# Fitting a helical minibinder to a bacterial antitoxin

The site on this bacterial antitoxin posed a problem of mixed chemistry. Aliphatic side chains, a proline and a tyrosine lay among charged and polar groups, so a binder had to cover nonpolar surface while leaving the polar neighbours either paired or in water. All structures and outcomes here were computed, with each verdict coming from a prediction rather than an experiment.

Target sequence: MNWRDYIVVDPGVCHGKACIKGTRIPVSVILDNLAAGLSLDEVLRSYPSLNREAVQAALLYAAELARERVVAIPA

Starting 76-residue minibinder: SSIPEKIEELIEEFQRRFPGVKAVRELFAKFIMPEDLENLKLSESDYEKIKSLVESAKSPEEADKKAEEIKKILTQ

Computed backbone of the complex, before any changes:
Amino acid sequence: MNWRDYIVVDPGVCHGKACIKGTRIPVSVILDNLAAGLSLDEVLRSYPSLNREAVQAALLYAAELARERVVAIPA
Amino acid sequence: SSIPEKIEELIEEFQRRFPGVKAVRELFAKFIMPEDLENLKLSESDYEKIKSLVESAKSPEEADKKAEEIKKILTQ
Repeated sequence: MNWRDYIVVDPGVCHGKACIKGTRIPVSVILDNLAAGLSLDEVLRSYPSLNREAVQAALLYAAELARERVVAIPA
Repeated sequence: SSIPEKIEELIEEFQRRFPGVKAVRELFAKFIMPEDLENLKLSESDYEKIKSLVESAKSPEEADKKAEEIKKILTQ
């Protein structure tokens, strides 16, 4: 799956935070729920606009950010 | 900021602090759009009540009860 198909970063949406496309649900909210011990099913019940793929995309996006460091942009 | 925008920010902060509390998630999911709050004709007094409820919650049990109180204010 390609997380880029599920996530938008736009200053006019969610105050520039990464959000699930077609929703105003921030990736951070999904991560907060999972970190609190909610199952995937519980997250989907709490936010019916989400689907399993969107939650997986949020996790993949977060994993990509966690691997990233402050780096210079290659010329 | 408008009163609806300020209240939306309080609800988002509440969810960040208490994501494991179902009533808090339900509150956030219902009022995720500031536009939904604009239709409620909320006052500065309503904002101050909601702010006090959010700030005073010290435990998941308190957050659960206070989220239900906030929902009642927003659905009057």

The binder presented its first two helices and the loop after each. Every variant was built on the current lead, initially this starting design, and compared with it. Residues belong to the binder unless marked as the target's.

## Helix 2 and its flanking loops

P19→R/M33→Q ranked worse than the starting design. P19, in the loop after helix 1, had rested against target D32 and A36, while M33, in the loop after helix 2, lay against target R24. The variant could not be placed reliably on the target. Losing proline's rigidity may have loosened the first loop, but the two changes were not tested separately.

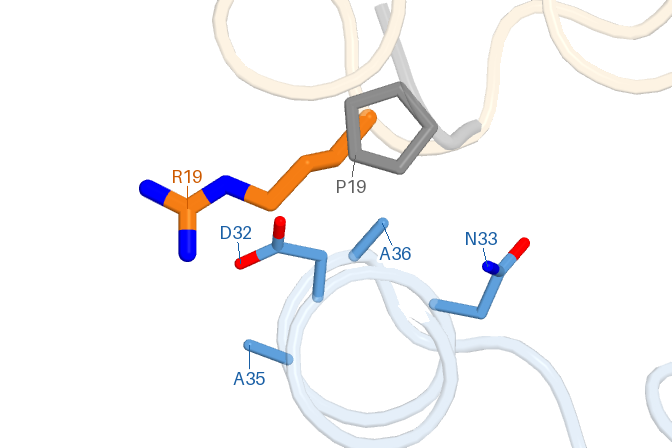
P19→R near target D32, N33, A35 and A36, with the old side chain in gray, the new one in orange and target residues in blue. Dashes in these pictures mark polar contacts in a single prediction; the text goes by what most predictions agree on, which may be fewer bonds.

With R25→E/A29→V, predicted affinity fell. Both positions were on helix 2, where R25 had leaned on target L38 and hydrogen-bonded to target S46, and A29 had met target Y47. No dependable complex emerged. Glutamate lacks arginine's reach and hydrogen-bond donors, and valine is bulkier and less suited to a helix than alanine, so either could have contributed.

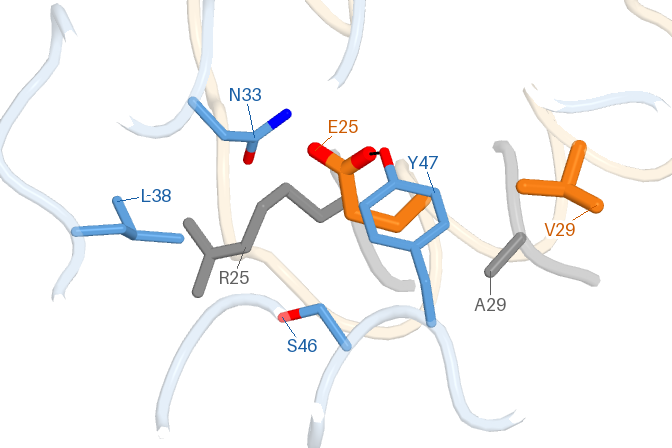
R25→E/A29→V beside target N33, L38, S46 and Y47.

Computed binding also went down for R25→H/M33→E. This pair replaced the arginine that reached target L38 and S46 and the methionine next to target R24. Glutamate might seem a natural partner for that target arginine, but the binding geometry was uncertain and offered no evidence of a salt bridge.

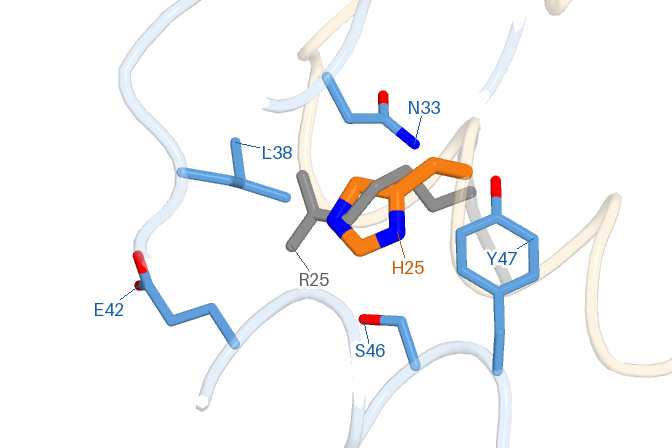
R25→H among target N33, L38, E42, S46 and Y47.

F28→I/P34→D was expected to be a weaker binder. The ring of F28 on helix 2 had covered target V29 and Y47, whereas P34 on helix 3 had no lasting contact. The new contacts could not be established. Isoleucine may have covered this nonpolar patch less well, although an effect of aspartate on helix 3 remained possible.

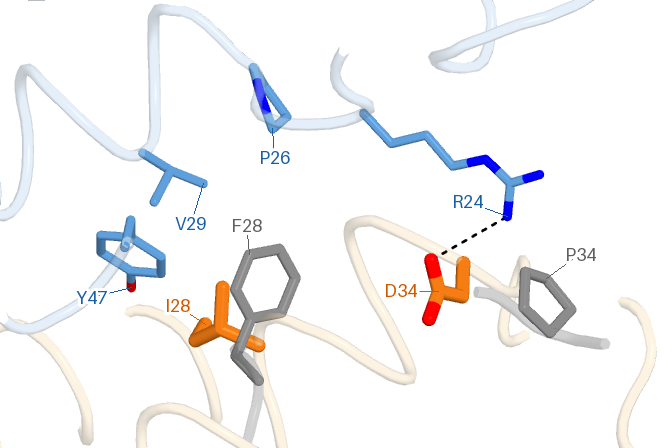
F28→I/P34→D with target R24, P26, V29 and Y47.

G20→R/M33→Q raised predicted affinity and became the current lead. In the first loop, G20 had only grazed target A36 and L38. R20 lay against target L38, hydrogen-bonded to the backbone of target G37 and formed a salt bridge with target E42. Q33 kept methionine's contact with target R24 and added a hydrogen bond to its backbone.

Elsewhere, Q15 traded contact with target V29 for a hydrogen bond to target N33, and I32 gained target P26 and Y47, while P19 lost target D32 and F28 lost target Y47. Both new side chains made new polar contacts, so neither earned sole credit.

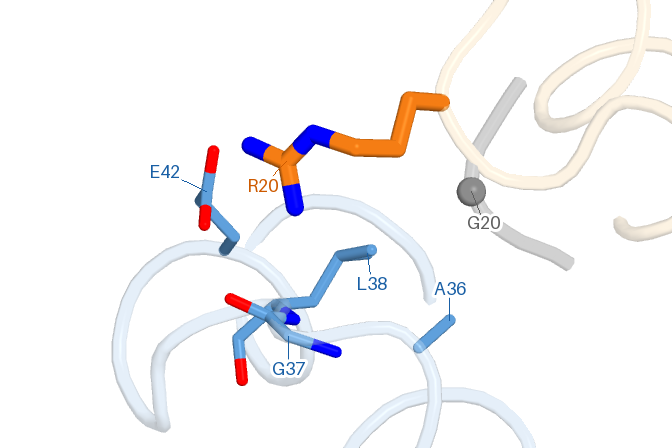
G20→R beside target A36, G37, L38 and E42.

## The nonpolar centre and its rim

R16→Q/I32→N ranked far worse than the new lead. R16 on helix 1 had merely brushed target D32, but I32 on helix 2 had nestled among target I25, P26, V29 and Y47. The variant had no trustworthy placement. A plausible cause was asparagine's amide, which is costly to remove from water and surround with nonpolar groups.

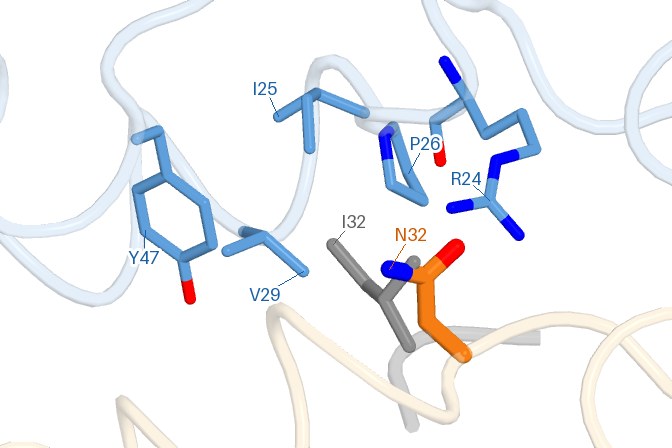
I32→N among target R24, I25, P26, V29 and Y47.

R20→H/F28→W was predicted to diminish binding. It replaced the arginine spanning target G37, L38 and E42 and enlarged the ring that sat on target V29. Tryptophan may have crowded the centre, or histidine may have fitted the rim poorly. The modelled complex was too uncertain to distinguish these explanations.

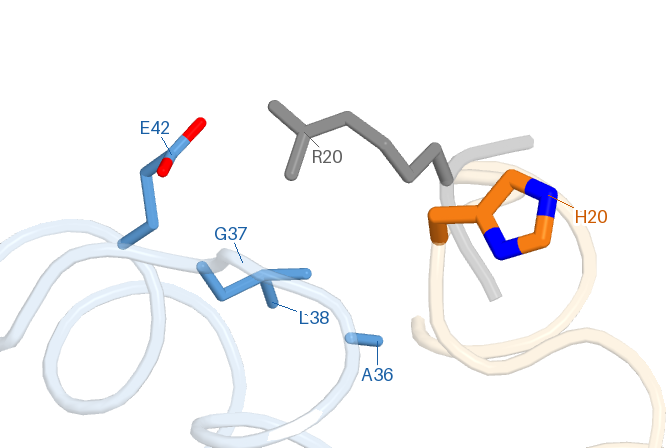
R20→H near target A36, G37, L38 and E42.

For E12→L/L74→I, computed binding went up sharply, and both changes were carried forward. E12 on helix 1 had formed a salt bridge with target K17, whereas L12 only skimmed target K17, P26 and V29. Position 74 on helix 5 made no persistent contact before or after.

E8 gained a salt bridge with target R24, Q15 regained target V29, and R25 settled against target S46. Meanwhile, R20 lost its bond to target G37, and I32 lost target P26 and Y47. Leucine may have suited the edge of the nonpolar patch and let its neighbours resettle, though I74 could have acted through the fold. Either way, the original salt bridge was dispensable.

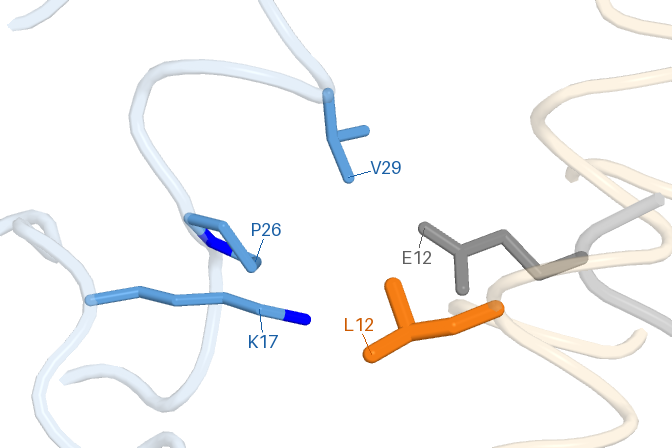
E12→L beside target K17, P26 and V29.

E5→D/R20→E ranked better and took over as the current lead. D5 on helix 1 touched target H15, as E5 had. R20, which by then rested on target A36 and hydrogen-bonded to its backbone, gave way to a glutamate that scarcely reached target A36 and L38. P19 recovered its contact with target D32. These contacts did not readily explain the gain, but arginine was evidently not required at position 20.

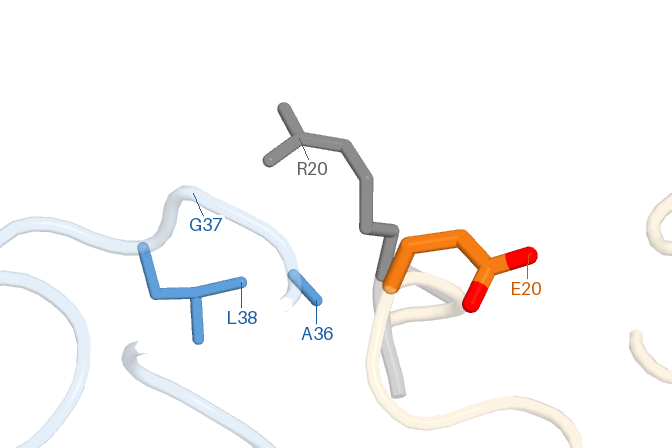
R20→E near target A36, G37 and L38.

## The contact face of helix 2

Predicted affinity fell steeply with L12→Y/R25→I. Tyrosine lay against target P26, as leucine did in the current lead. I25 retained target L38 but lost both the packing and the hydrogen bond with target S46, while I32 gained target Y47. This suggested that a nonpolar side chain could do only part of arginine's job, although the bulk of Y12 might also have been costly.

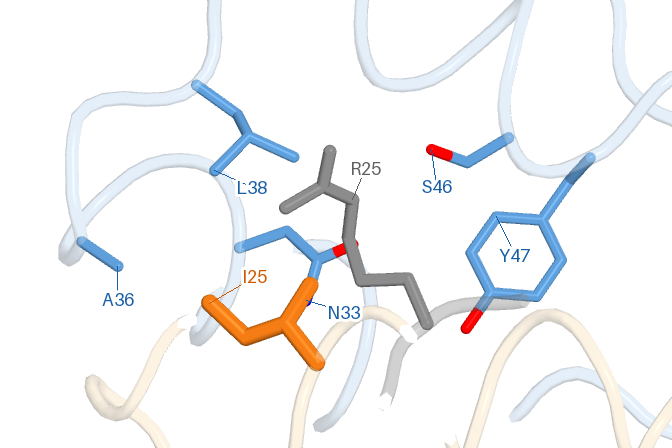
R25→I among target N33, A36, L38, S46 and Y47.

I32→F/Q33→M lowered computed binding. I32 had contacted target R24 and I25, and F32 kept only the first of these. Neither residue at position 33 held a stable contact, so glutamine's earlier hydrogen bond had already gone. F28 shifted from target P26 to target I25, hinting that a second ring disturbed the central fit.

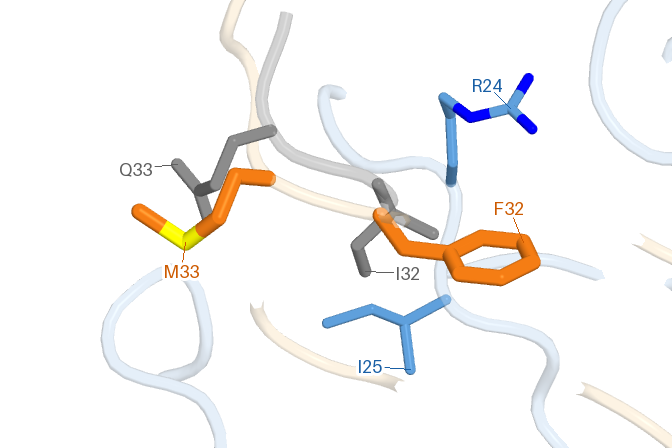
I32→F/Q33→M beside target R24 and I25.

F28→A/Q33→M was expected to be a much weaker binder. F28 had spanned target P26, V29 and Y47, whereas alanine's methyl group hardly reached the tyrosine. M33 grazed target R24, and E9 on helix 1 lost its packing and hydrogen bond with target H15. Since the preceding variant shared Q33→M and fell less, the missing ring was the likelier source of the larger drop.

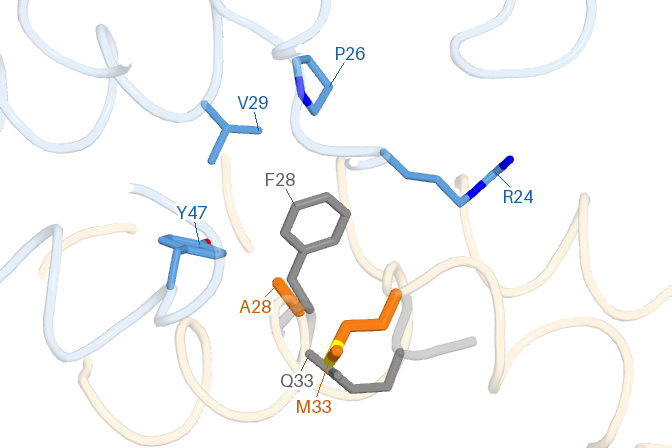
F28→A/Q33→M with target R24, P26, V29 and Y47.

R16→S/I32→F ranked far worse. Position 16 stayed in marginal contact with target D32. Where I32 had touched target R24 and I25, F32 met target I25, S46, Y47 and P48, and its backbone hydrogen-bonded to that of target R24. E8 also gained a hydrogen bond to target H15, and P34 reached target G22. The added contacts did not account for the loss. Serine may have destabilised helix 1, or the ring may have imposed a strained fit.

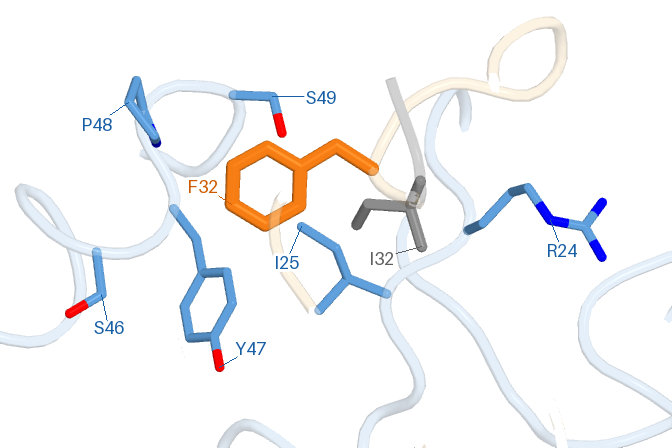
I32→F among target R24, I25, S46, Y47, P48 and S49.

## The polar contacts of helices 1 and 2

E9→N/R25→V was predicted to diminish binding greatly. E9 had touched and hydrogen-bonded to target H15, and R25 had done the same with target S46 while also covering target L38. No reliable arrangement was found for the variant. Shortening both side chains may have weakened two separate polar attachments at once.

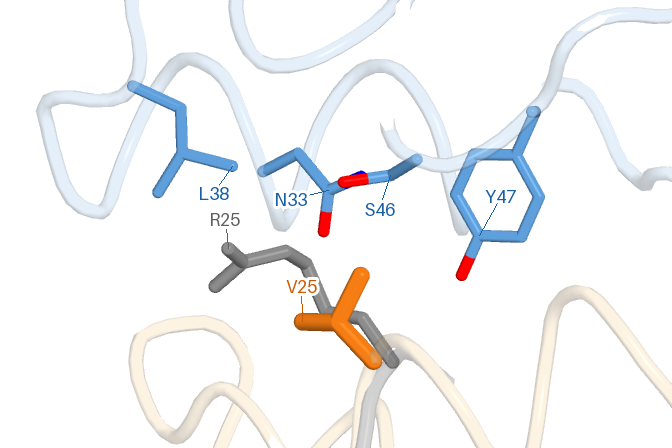
R25→V, laid onto the earlier design's pose, with target N33, L38, S46 and Y47.

Computed binding went far down with D5→L/R25→M. D5 had lain against target H15, and R25 against target L38 and S46, but the contacts of their replacements remained uncertain. Methionine resembles arginine's long, flexible stem without its hydrogen-bonding tip. The result was consistent with a need for that tip, although leucine at position 5 could have shared the blame.

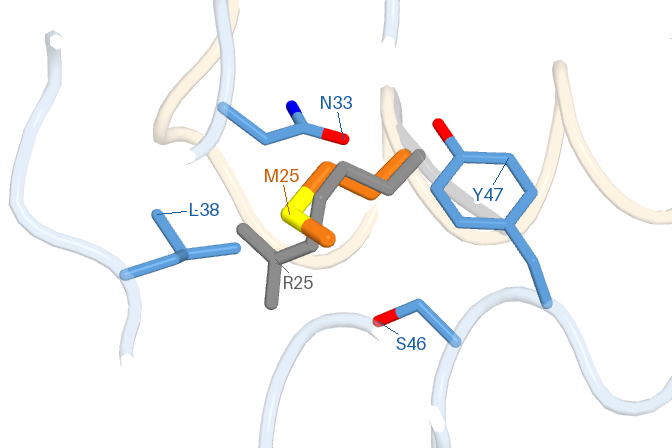
R25→M beside target N33, L38, S46 and Y47.

R25→Q/A29→E brought a large fall in predicted affinity. The variant lacked a well-defined binding mode. Glutamine can donate hydrogen bonds, but it is neutral and may have been too short to span target L38 and S46. Glutamate, meanwhile, put a larger, charged group where alanine had fitted against target Y47.

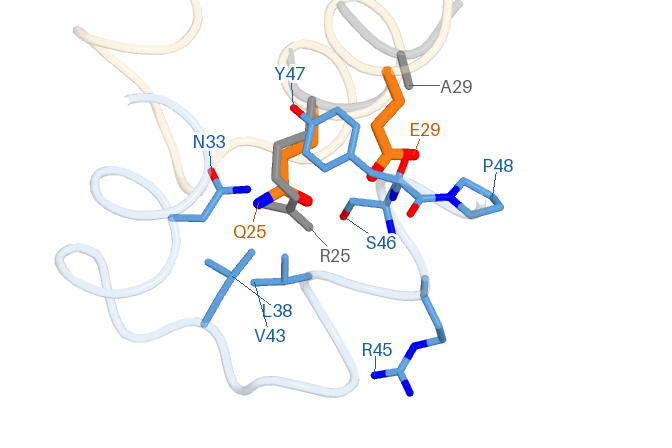
R25→Q/A29→E, laid onto the earlier design's pose, with target residues including L38, R45, S46 and Y47.

E9→N/R16→K ranked worse than the current lead. N9 preserved the packing and hydrogen bond with target H15, and K16 brushed target D32 just as arginine had. The contacts therefore left the decline unexplained, though asparagine's lack of charge or lower helix propensity might have mattered. The larger fall with E9→N/R25→V pointed again to position 25.

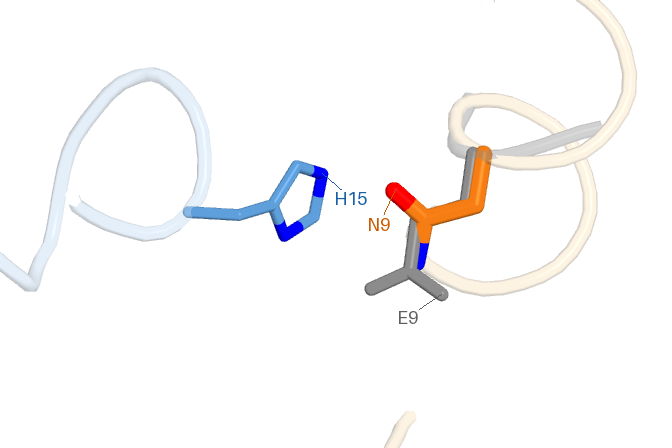
E9→N beside target H15.

## The interface as a whole

The best design was the lead established by E5→D/R20→E. It carried E5→D/E12→L/G20→E/M33→Q/L74→I relative to the start, ranked far better than the start, and had a confidently predicted interface.

Final sequence: SSIPDKIEELILEFQRRFPEVKAVRELFAKFIQPEDLENLKLSESDYEKIKSLVESAKSPEEADKKAEEIKKIITQ

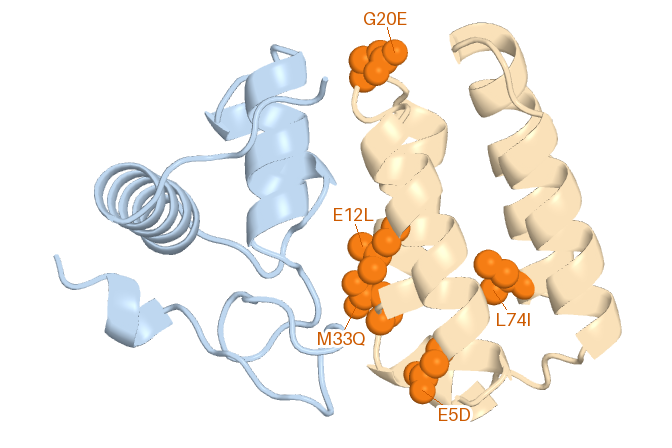
The whole final complex, with the target in pale blue, the binder in pale orange and side chains that differ from the start as orange spheres.

The predictions favored a closely fitted nonpolar centre. This meant phenylalanine at binder position 28 over target P26, V29 and Y47, isoleucine at 32 against target R24 and I25, a small alanine at 29 against target Y47, and leucine at 12 beside target P26. Further packing came from P19 on target D32 and A36, and from L37 on target R24.

Around that centre, they favored polar side chains with enough reach. R25 combined contact with target L38 and a hydrogen bond to target S46, while E8, E9 and Q15 paired with target R24, H15 and N33, respectively. Position 20 was more permissive, carrying either charge in improved variants.

Because every change came with a partner, the cautions remained inferences. The predictions argued most consistently against replacing R25, and also against resizing F28, enlarging A29, or making position 32 polar or aromatic.